# Side-chain changes in a nanobody against a thiamine-binding domain protein

The target was a thiamine-binding protein domain-containing protein from Bacillota.

Target sequence: MANAVMAIQVLPEADSTKELLRLVDVAIAEIDAAGMSYEVGAFETTIEGDLDNLMKLLHRIQISVTDSGAPRISNYIKLSYAPAEHILTTDEKLAKYREVNNKNSHQIK

Starting nanobody, numbered sequentially along the chain: EVQLVESGGGVVQPGRSLRLSCAASGFIKVSYIESWVRQAPGKGLEWIGDINVRGFTRYNPSLKSLVTISRDDSTNTLYLQMNSLRAEDTAIYYCAKLAWLDGDLQFLWGKGTLVTVSS

Folding the sequences together gives this model.
Amino acid sequence: MANAVMAIQVLPEADSTKELLRLVDVAIAEIDAAGMSYEVGAFETTIEGDLDNLMKLLHRIQISVTDSGAPRISNYIKLSYAPAEHILTTDEKLAKYREVNNKNSHQIK
Amino acid sequence: EVQLVESGGGVVQPGRSLRLSCAASGFIKVSYIESWVRQAPGKGLEWIGDINVRGFTRYNPSLKSLVTISRDDSTNTLYLQMNSLRAEDTAIYYCAKLAWLDGDLQFLWGKGTLVTVSS
């Protein structure tokens, strides 16, 4: 289950609009390959996933884009995070409750 | 050093239209986002909208029907078209551009141009 959302705008240094767009496409290819749900917008790409996986993806983007020829890279990022430990799924809570009820029913036999 | 210079401001009557221009004093290879911002007397900064390197625009929802942002890539000039001007549109209007200059990503700001809508 996703516990974080990252909206990212990749800002590689480039000598032309054509080169900029090529470098942005390198970043988008990494996002696509990461396997998390994402949407490419006009101004940023939004990715929904686990925080640890988002941080690994962010790191990979920096390396891949600079390896592809950007001498420097900057990013604008919006990140929202909700720790999973405070949320048991409804099924997990109900499974615990159903187990208690079953023990009470069977053990009274 | 690269400076942005706005022009086209002045005194206009309510209901009229006005087009502002923003040009750089030097060369900018690539500009990632270009924006218009205004500041009315005694108020904070208000974002009007921006345009990205692909030509997509986004606008402050409260101004969306009244403004249009465009670029001329051949002259590297940013424009703000304002229609149906009202007294509350009186403000100093600034352009801004996000660009790599001298190895740093910089937000360049213009000096501003005053628009006065006199009722």

All structures and outcomes here come from computed models and their interface scores, not from measurements.

## Around target L11, Y76 and F43

The first mutant was I33→G/L98→M. In the binder's CDR1, I33 had only grazed target Q9 and F43, while L98 in CDR3 had rested against target L11 and Y76. The mutant ranked about level with the starting design, which remained the running best. Methionine kept both of leucine's contacts, as a flexible nonpolar chain of similar size might. Glycine made no lasting contact, but binder D50 settled against target F43.

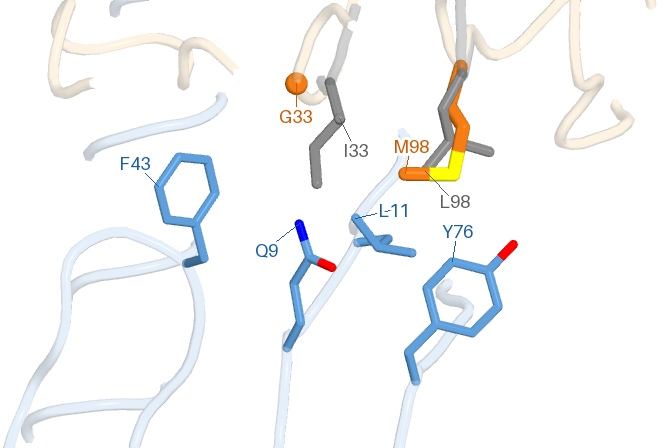
L98→M and I33→G near target Q9, L11, F43 and Y76, with old side chains in gray, new ones in orange and target residues in blue. In every panel, a dashed line is a polar contact in that particular model; the description keeps to bonds found in a majority of the models.

Next came N52→R/L98→F/G103→Y/L105→F. Binder N52 had hydrogen-bonded to the backbone of target A42 and touched F43, and the backbone of G103 had bonded to target R72. Both leucines had contacted target L11, with L98 also reaching Y76. This mutant ranked far lower and could not be placed reliably on the target. All four changes added bulk, so crowding was plausible, but none could be singled out.

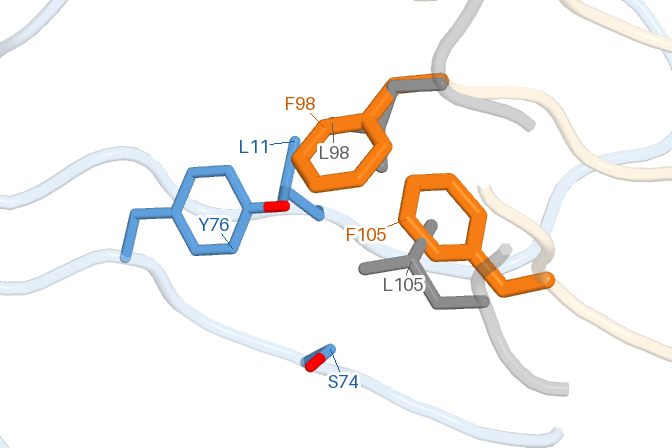
L105→F and L98→F, laid onto the earlier design's pose, beside target L11, S74 and Y76.

R54→Y/L105→W replaced an arginine that lay against target L21 and the leucine beside target L11. The pair was predicted to be severely damaging, again with no trustworthy binding geometry. Position 105 may have had little room for an aromatic ring, although the change at 54 could equally have been responsible.

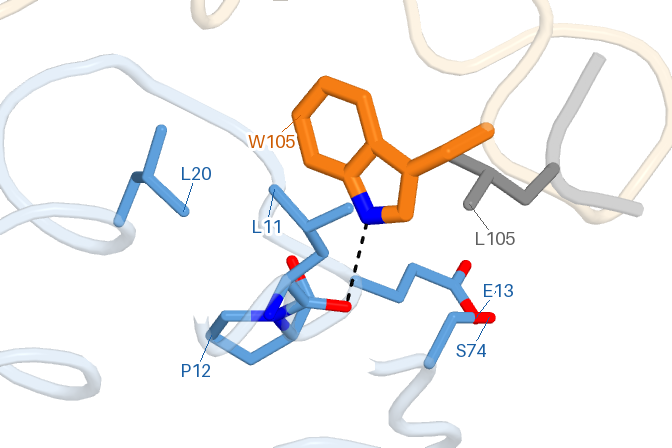
L105→W with target L11, P12, E13, L20 and S74.

In R58→Y/W100→L, the old arginine had touched target F43. The tryptophan had hydrogen-bonded to the backbone of target L11 and spread across P12, E13, R72, I73 and S74. The mutant was inferior by the score, and its placement was too uncertain to read contacts from. Leucine has neither the broad face of an indole nor its NH donor, which made it a likely cause, though R58→Y was not tested separately.

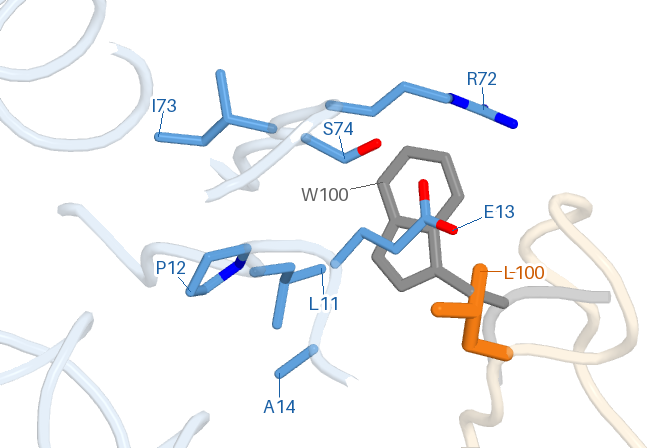
W100→L among target L11, P12, E13, A14, R72, I73 and S74.

D50→F was a single change in CDR2, where the aspartate had only brushed target F43. The modelled interaction got weaker. The new ring lay against target A42 and F43, and binder I33 also closed on F43. However, binder N52 and R58 lost their hold on that residue, and V53 left target T17. The phenylalanine seemed to gain its contacts by displacing an arrangement that already fitted.

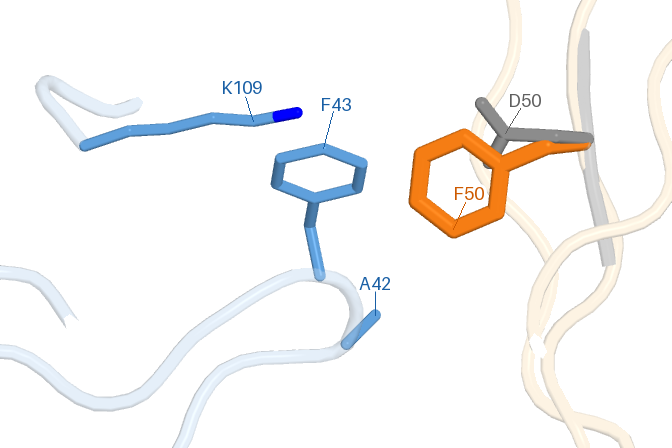
D50→F near target A42, F43 and K109, with the old binder laid onto the new pose.

## CDR3 beside target Y76

F107→H, also made on the starting design, altered a CDR3 residue with no persistent target contact. It ranked higher and became the running best. The histidine lightly touched target Y76, and binder K29 added close packing to its salt bridge with target D15. A smaller, more polar ring may have suited the space beside a tyrosine, but such modest contacts did not fully explain the gain.

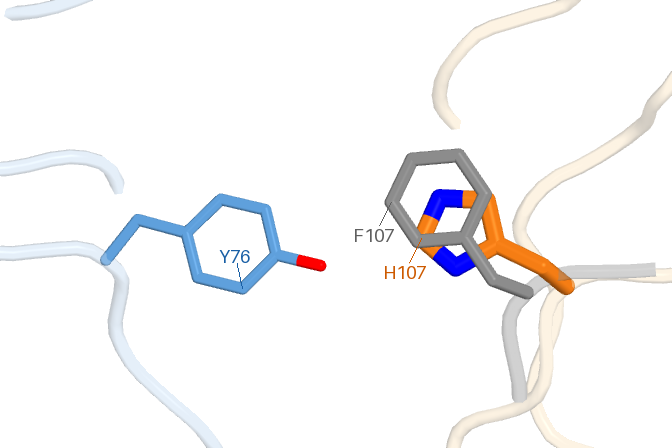
F107→H beside target Y76.

With H107 carried forward, L98→F was tried alone, at the leucine that met target L11 and Y76. The modelled interaction became much weaker. Phenylalanine touched the same residues, and binder K29 even gained a salt bridge to target E13, so the contacts did not account for the drop. One possibility was that a rigid ring fitted poorly in a space that accepted leucine or methionine.

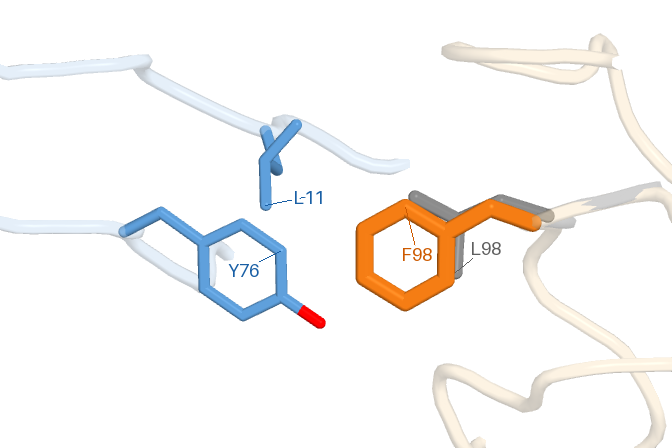
L98→F with target L11 and Y76.

## CDR1, CDR3 and the target stretch from Q9 to L20

Y32→M/I51→M followed. Binder Y32 had sat against target L11 and L20 and hydrogen-bonded to the backbone of P12, while I51 had made no regular contact. The pair was superior by the score and became the running best. M32 gave up the hydrogen bond but kept both leucine contacts, M51 skimmed target F43, and binder I33 now leaned on that ring too. A pliable nonpolar chain may have fitted the leucines better, though the credit could not be divided between the two changes.

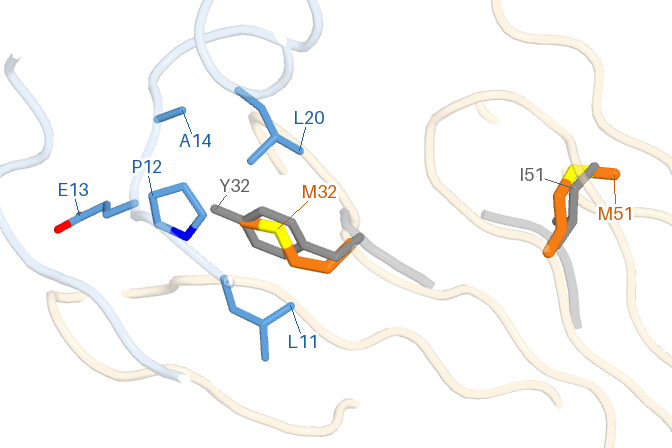
Y32→M and I51→M with target L11, P12, E13, A14 and L20.

V30→N/G103→E changed a valine that lay on target S16 and L20 and a glycine that now only grazed target E13 and R72. It ranked far lower than the running best. Yet N30 hydrogen-bonded to the backbone of target A14 and still touched L20, and E103 formed a salt bridge with target R72. Binder K29 shifted its packing from target D15 to E13. The new polar bonds may not have repaid the cost of shedding water, or CDR3 may have needed glycine's backbone freedom.

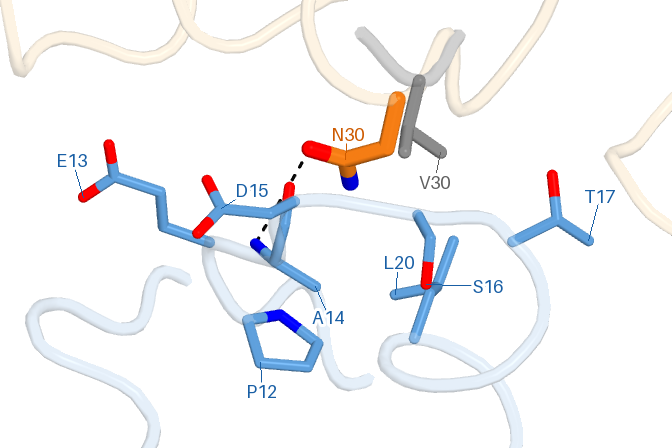
V30→N with target P12 through T17 and L20.

M32→Y/I33→M/M51→I/H107→P combined two reversions with two new changes. Binder M32 had contacted target L11 and L20, and I33 had contacted target F43. M51 and H107 had lightly met target F43 and Y76, respectively. The combination was predicted to be damaging. Y32 regained its bond to target P12 and M33 stayed on F43, while proline made no stable contact. Undoing an advantageous pair and removing the histidine could each have contributed.

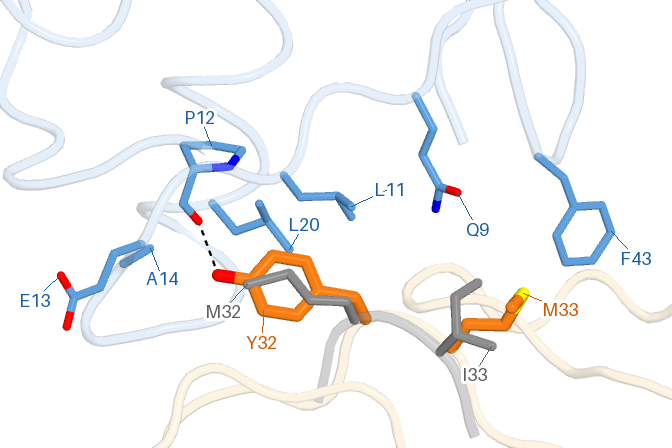
M32→Y and I33→M with target Q9, L11 through A14, L20 and F43.

In E34→D/L98→I, the glutamate had no consistent target partner, and the leucine had bridged target L11 and Y76. The changes were predicted to be tolerated, leaving the running best as it was. D34 stayed out of contact, and I98 kept only target Y76. Binder L105 also left target L11, but H107 gained a hydrogen bond to target Y76 and D50 moved against target F43. These gains and losses may have cancelled out.

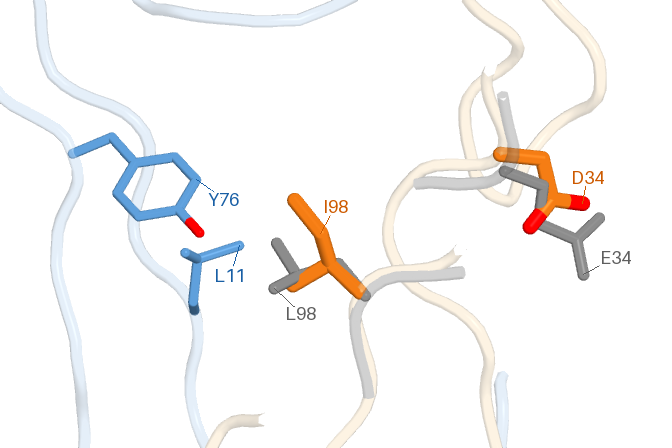
L98→I and E34→D with target L11 and Y76.

M32→Y/M51→I/A99→V/W100→F reverted the methionine on target L11 and L20 and the one near target F43. It also changed A99, which had no sustained contact, and W100, which spanned the target segments L11–E13 and R72–S74. The mutant was inferior by the score. Y32 again bonded to target P12, but F100 touched only target E13 and R72 and had no bond to the L11 backbone. Losing the indole was a likely cost, although the reversions alone could have lowered the ranking.

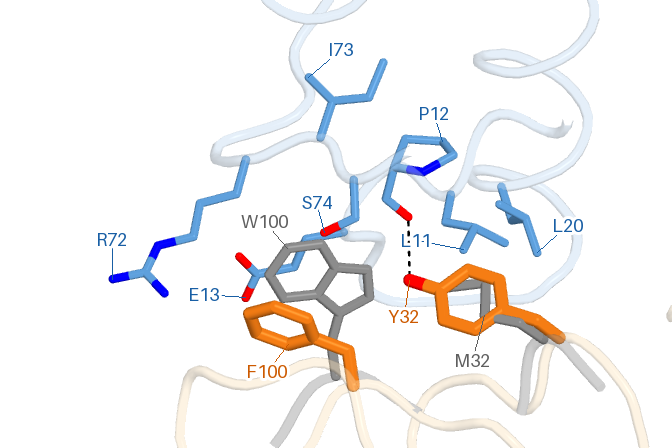
W100→F and M32→Y with target L11, P12, E13, L20, R72, I73 and S74.

M32→D/M51→L replaced the same two methionines, one lying on target L11 and L20 and the other at the edge of F43. The modelled interaction got much weaker. D32 hydrogen-bonded to target Q9 and kept L11 but lost L20, and L51 had no lasting contact. Binder W100 lost its bond to target L11, and R54 lost a salt bridge to target D25. Placing a carboxylate against a leucine patch was the likelier cause, though it was not isolated.

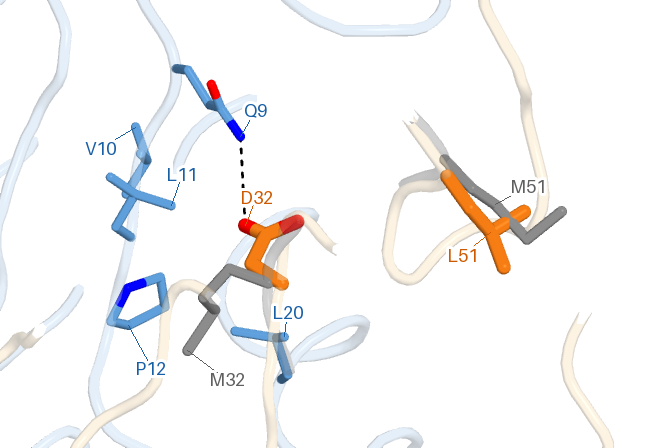
M32→D and M51→L with target Q9, V10, L11, P12 and L20.

## The target loops at D15 and A42–F43

K29→A/I33→M/L98→I/Q106→R spanned CDR1 and CDR3. Binder K29 had formed a salt bridge with target D15, I33 had touched target F43, and L98 had met target L11 and Y76. Q106 had no steady partner. The set was predicted to be advantageous and became the running best.

A29 still touched target D15, M33 lay on F43, I98 only brushed Y76, and R106 stayed out of contact. Elsewhere, binder M32, D50 and L105 gained contacts with target P12, F43 and Y76, respectively. The salt bridges to target D15 and D25 were both gone, suggesting that close packing mattered more than those charge pairs. No single change could claim the gain.

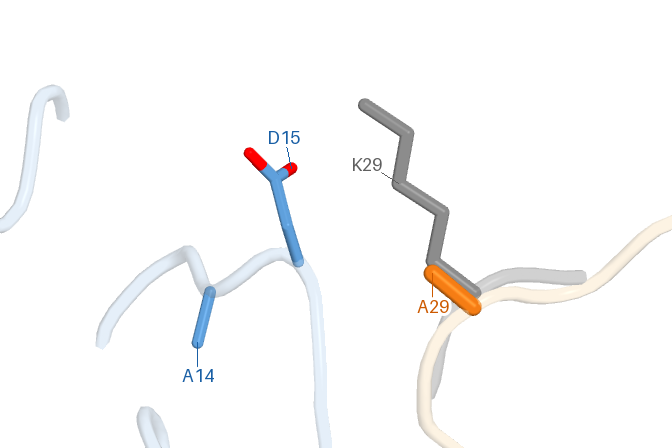
K29→A beside target A14 and D15.

On that background came M51→I/F56→N/I98→L/W100→F. Binder M51 and I98 had grazed target F43 and Y76, and F56 had rested on target A42. W100 had hydrogen-bonded to the backbones of target L11 and P12 while covering its usual patch. The mutant ranked far lower. N56 kept target A42 and L98 regained L11, but F100 lost both hydrogen bonds and the contact with target S74. Binder A29 and M32 also slipped off target D15 and P12. This again pointed to the tryptophan, without clearing the other changes.

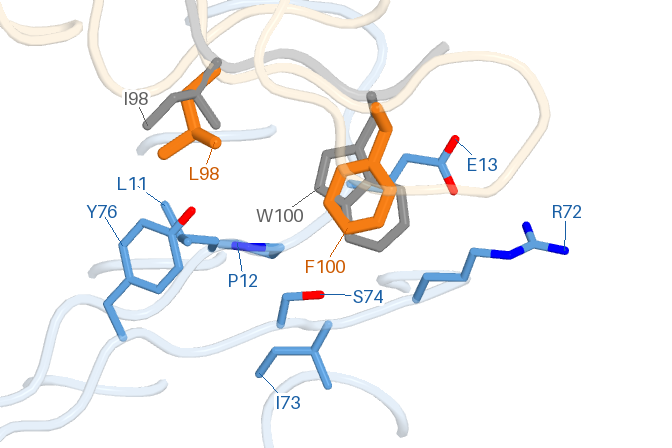
W100→F and I98→L with target L11, P12, E13, R72, I73, S74 and Y76.

D50→G removed a side chain that by now sat against target F43. The modelled interaction got weaker. Glycine scarcely reached that ring, binder F56 lost target A42, and M32 lost target P12, although N52 moved against target A42 and R54 recovered its salt bridge. Since both phenylalanine and glycine ranked lower here, aspartate's size or polarity probably helped to position the neighbouring residues.

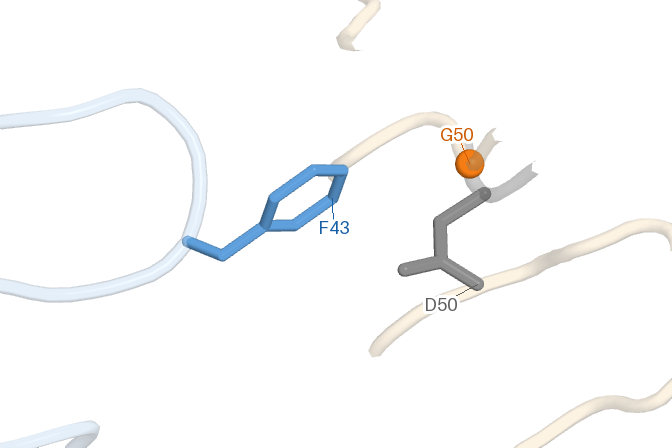
D50→G beside target F43.

## The interface as a whole

The overall best design carried K29→A/Y32→M/I33→M/I51→M/L98→I/Q106→R/F107→H. It ranked far higher than the start, and its interface was predicted with confidence.

Its sequence: EVQLVESGGGVVQPGRSLRLSCAASGFIAVSMMESWVRQAPGKGLEWIGDMNVRGFTRYNPSLKSLVTISRDDSTNTLYLQMNSLRAEDTAIYYCAKIAWLDGDLRHLWGKGTLVTVSS

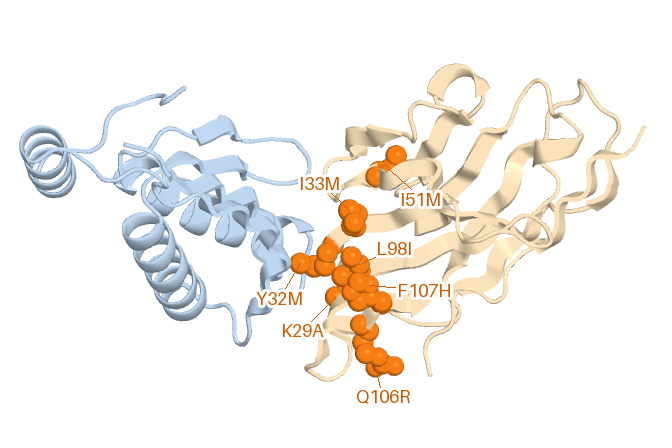
The whole final complex, with the target in pale blue, the binder in pale orange and side chains that differ from the start as orange spheres.

The predictions favored tryptophan at binder position 100, bonded to the backbones of target L11 and P12 and reaching across to R72–S74. Every mutant without it ranked lower, though each carried other changes. They also favored a flexible nonpolar residue at binder 32 against target L11, P12 and L20, with binder V30 and V53 covering target T17 and L20. Around target A42 and F43, the best design used M33, D50, N52, F56 and R58, and aspartate outranked both replacements at 50. Beside target Y76, histidine was preferred to phenylalanine at binder 107, while 98 accepted leucine, isoleucine or methionine.

The predictions argued most directly against phenylalanine at binder 98 and against phenylalanine or glycine at 50. Combined changes also cast doubt on a negative charge at 32, asparagine at 30, large side chains at 103 and aromatic rings at 105. Overall, they favored closely fitting, mostly nonpolar contacts over added bulk or extra salt bridges.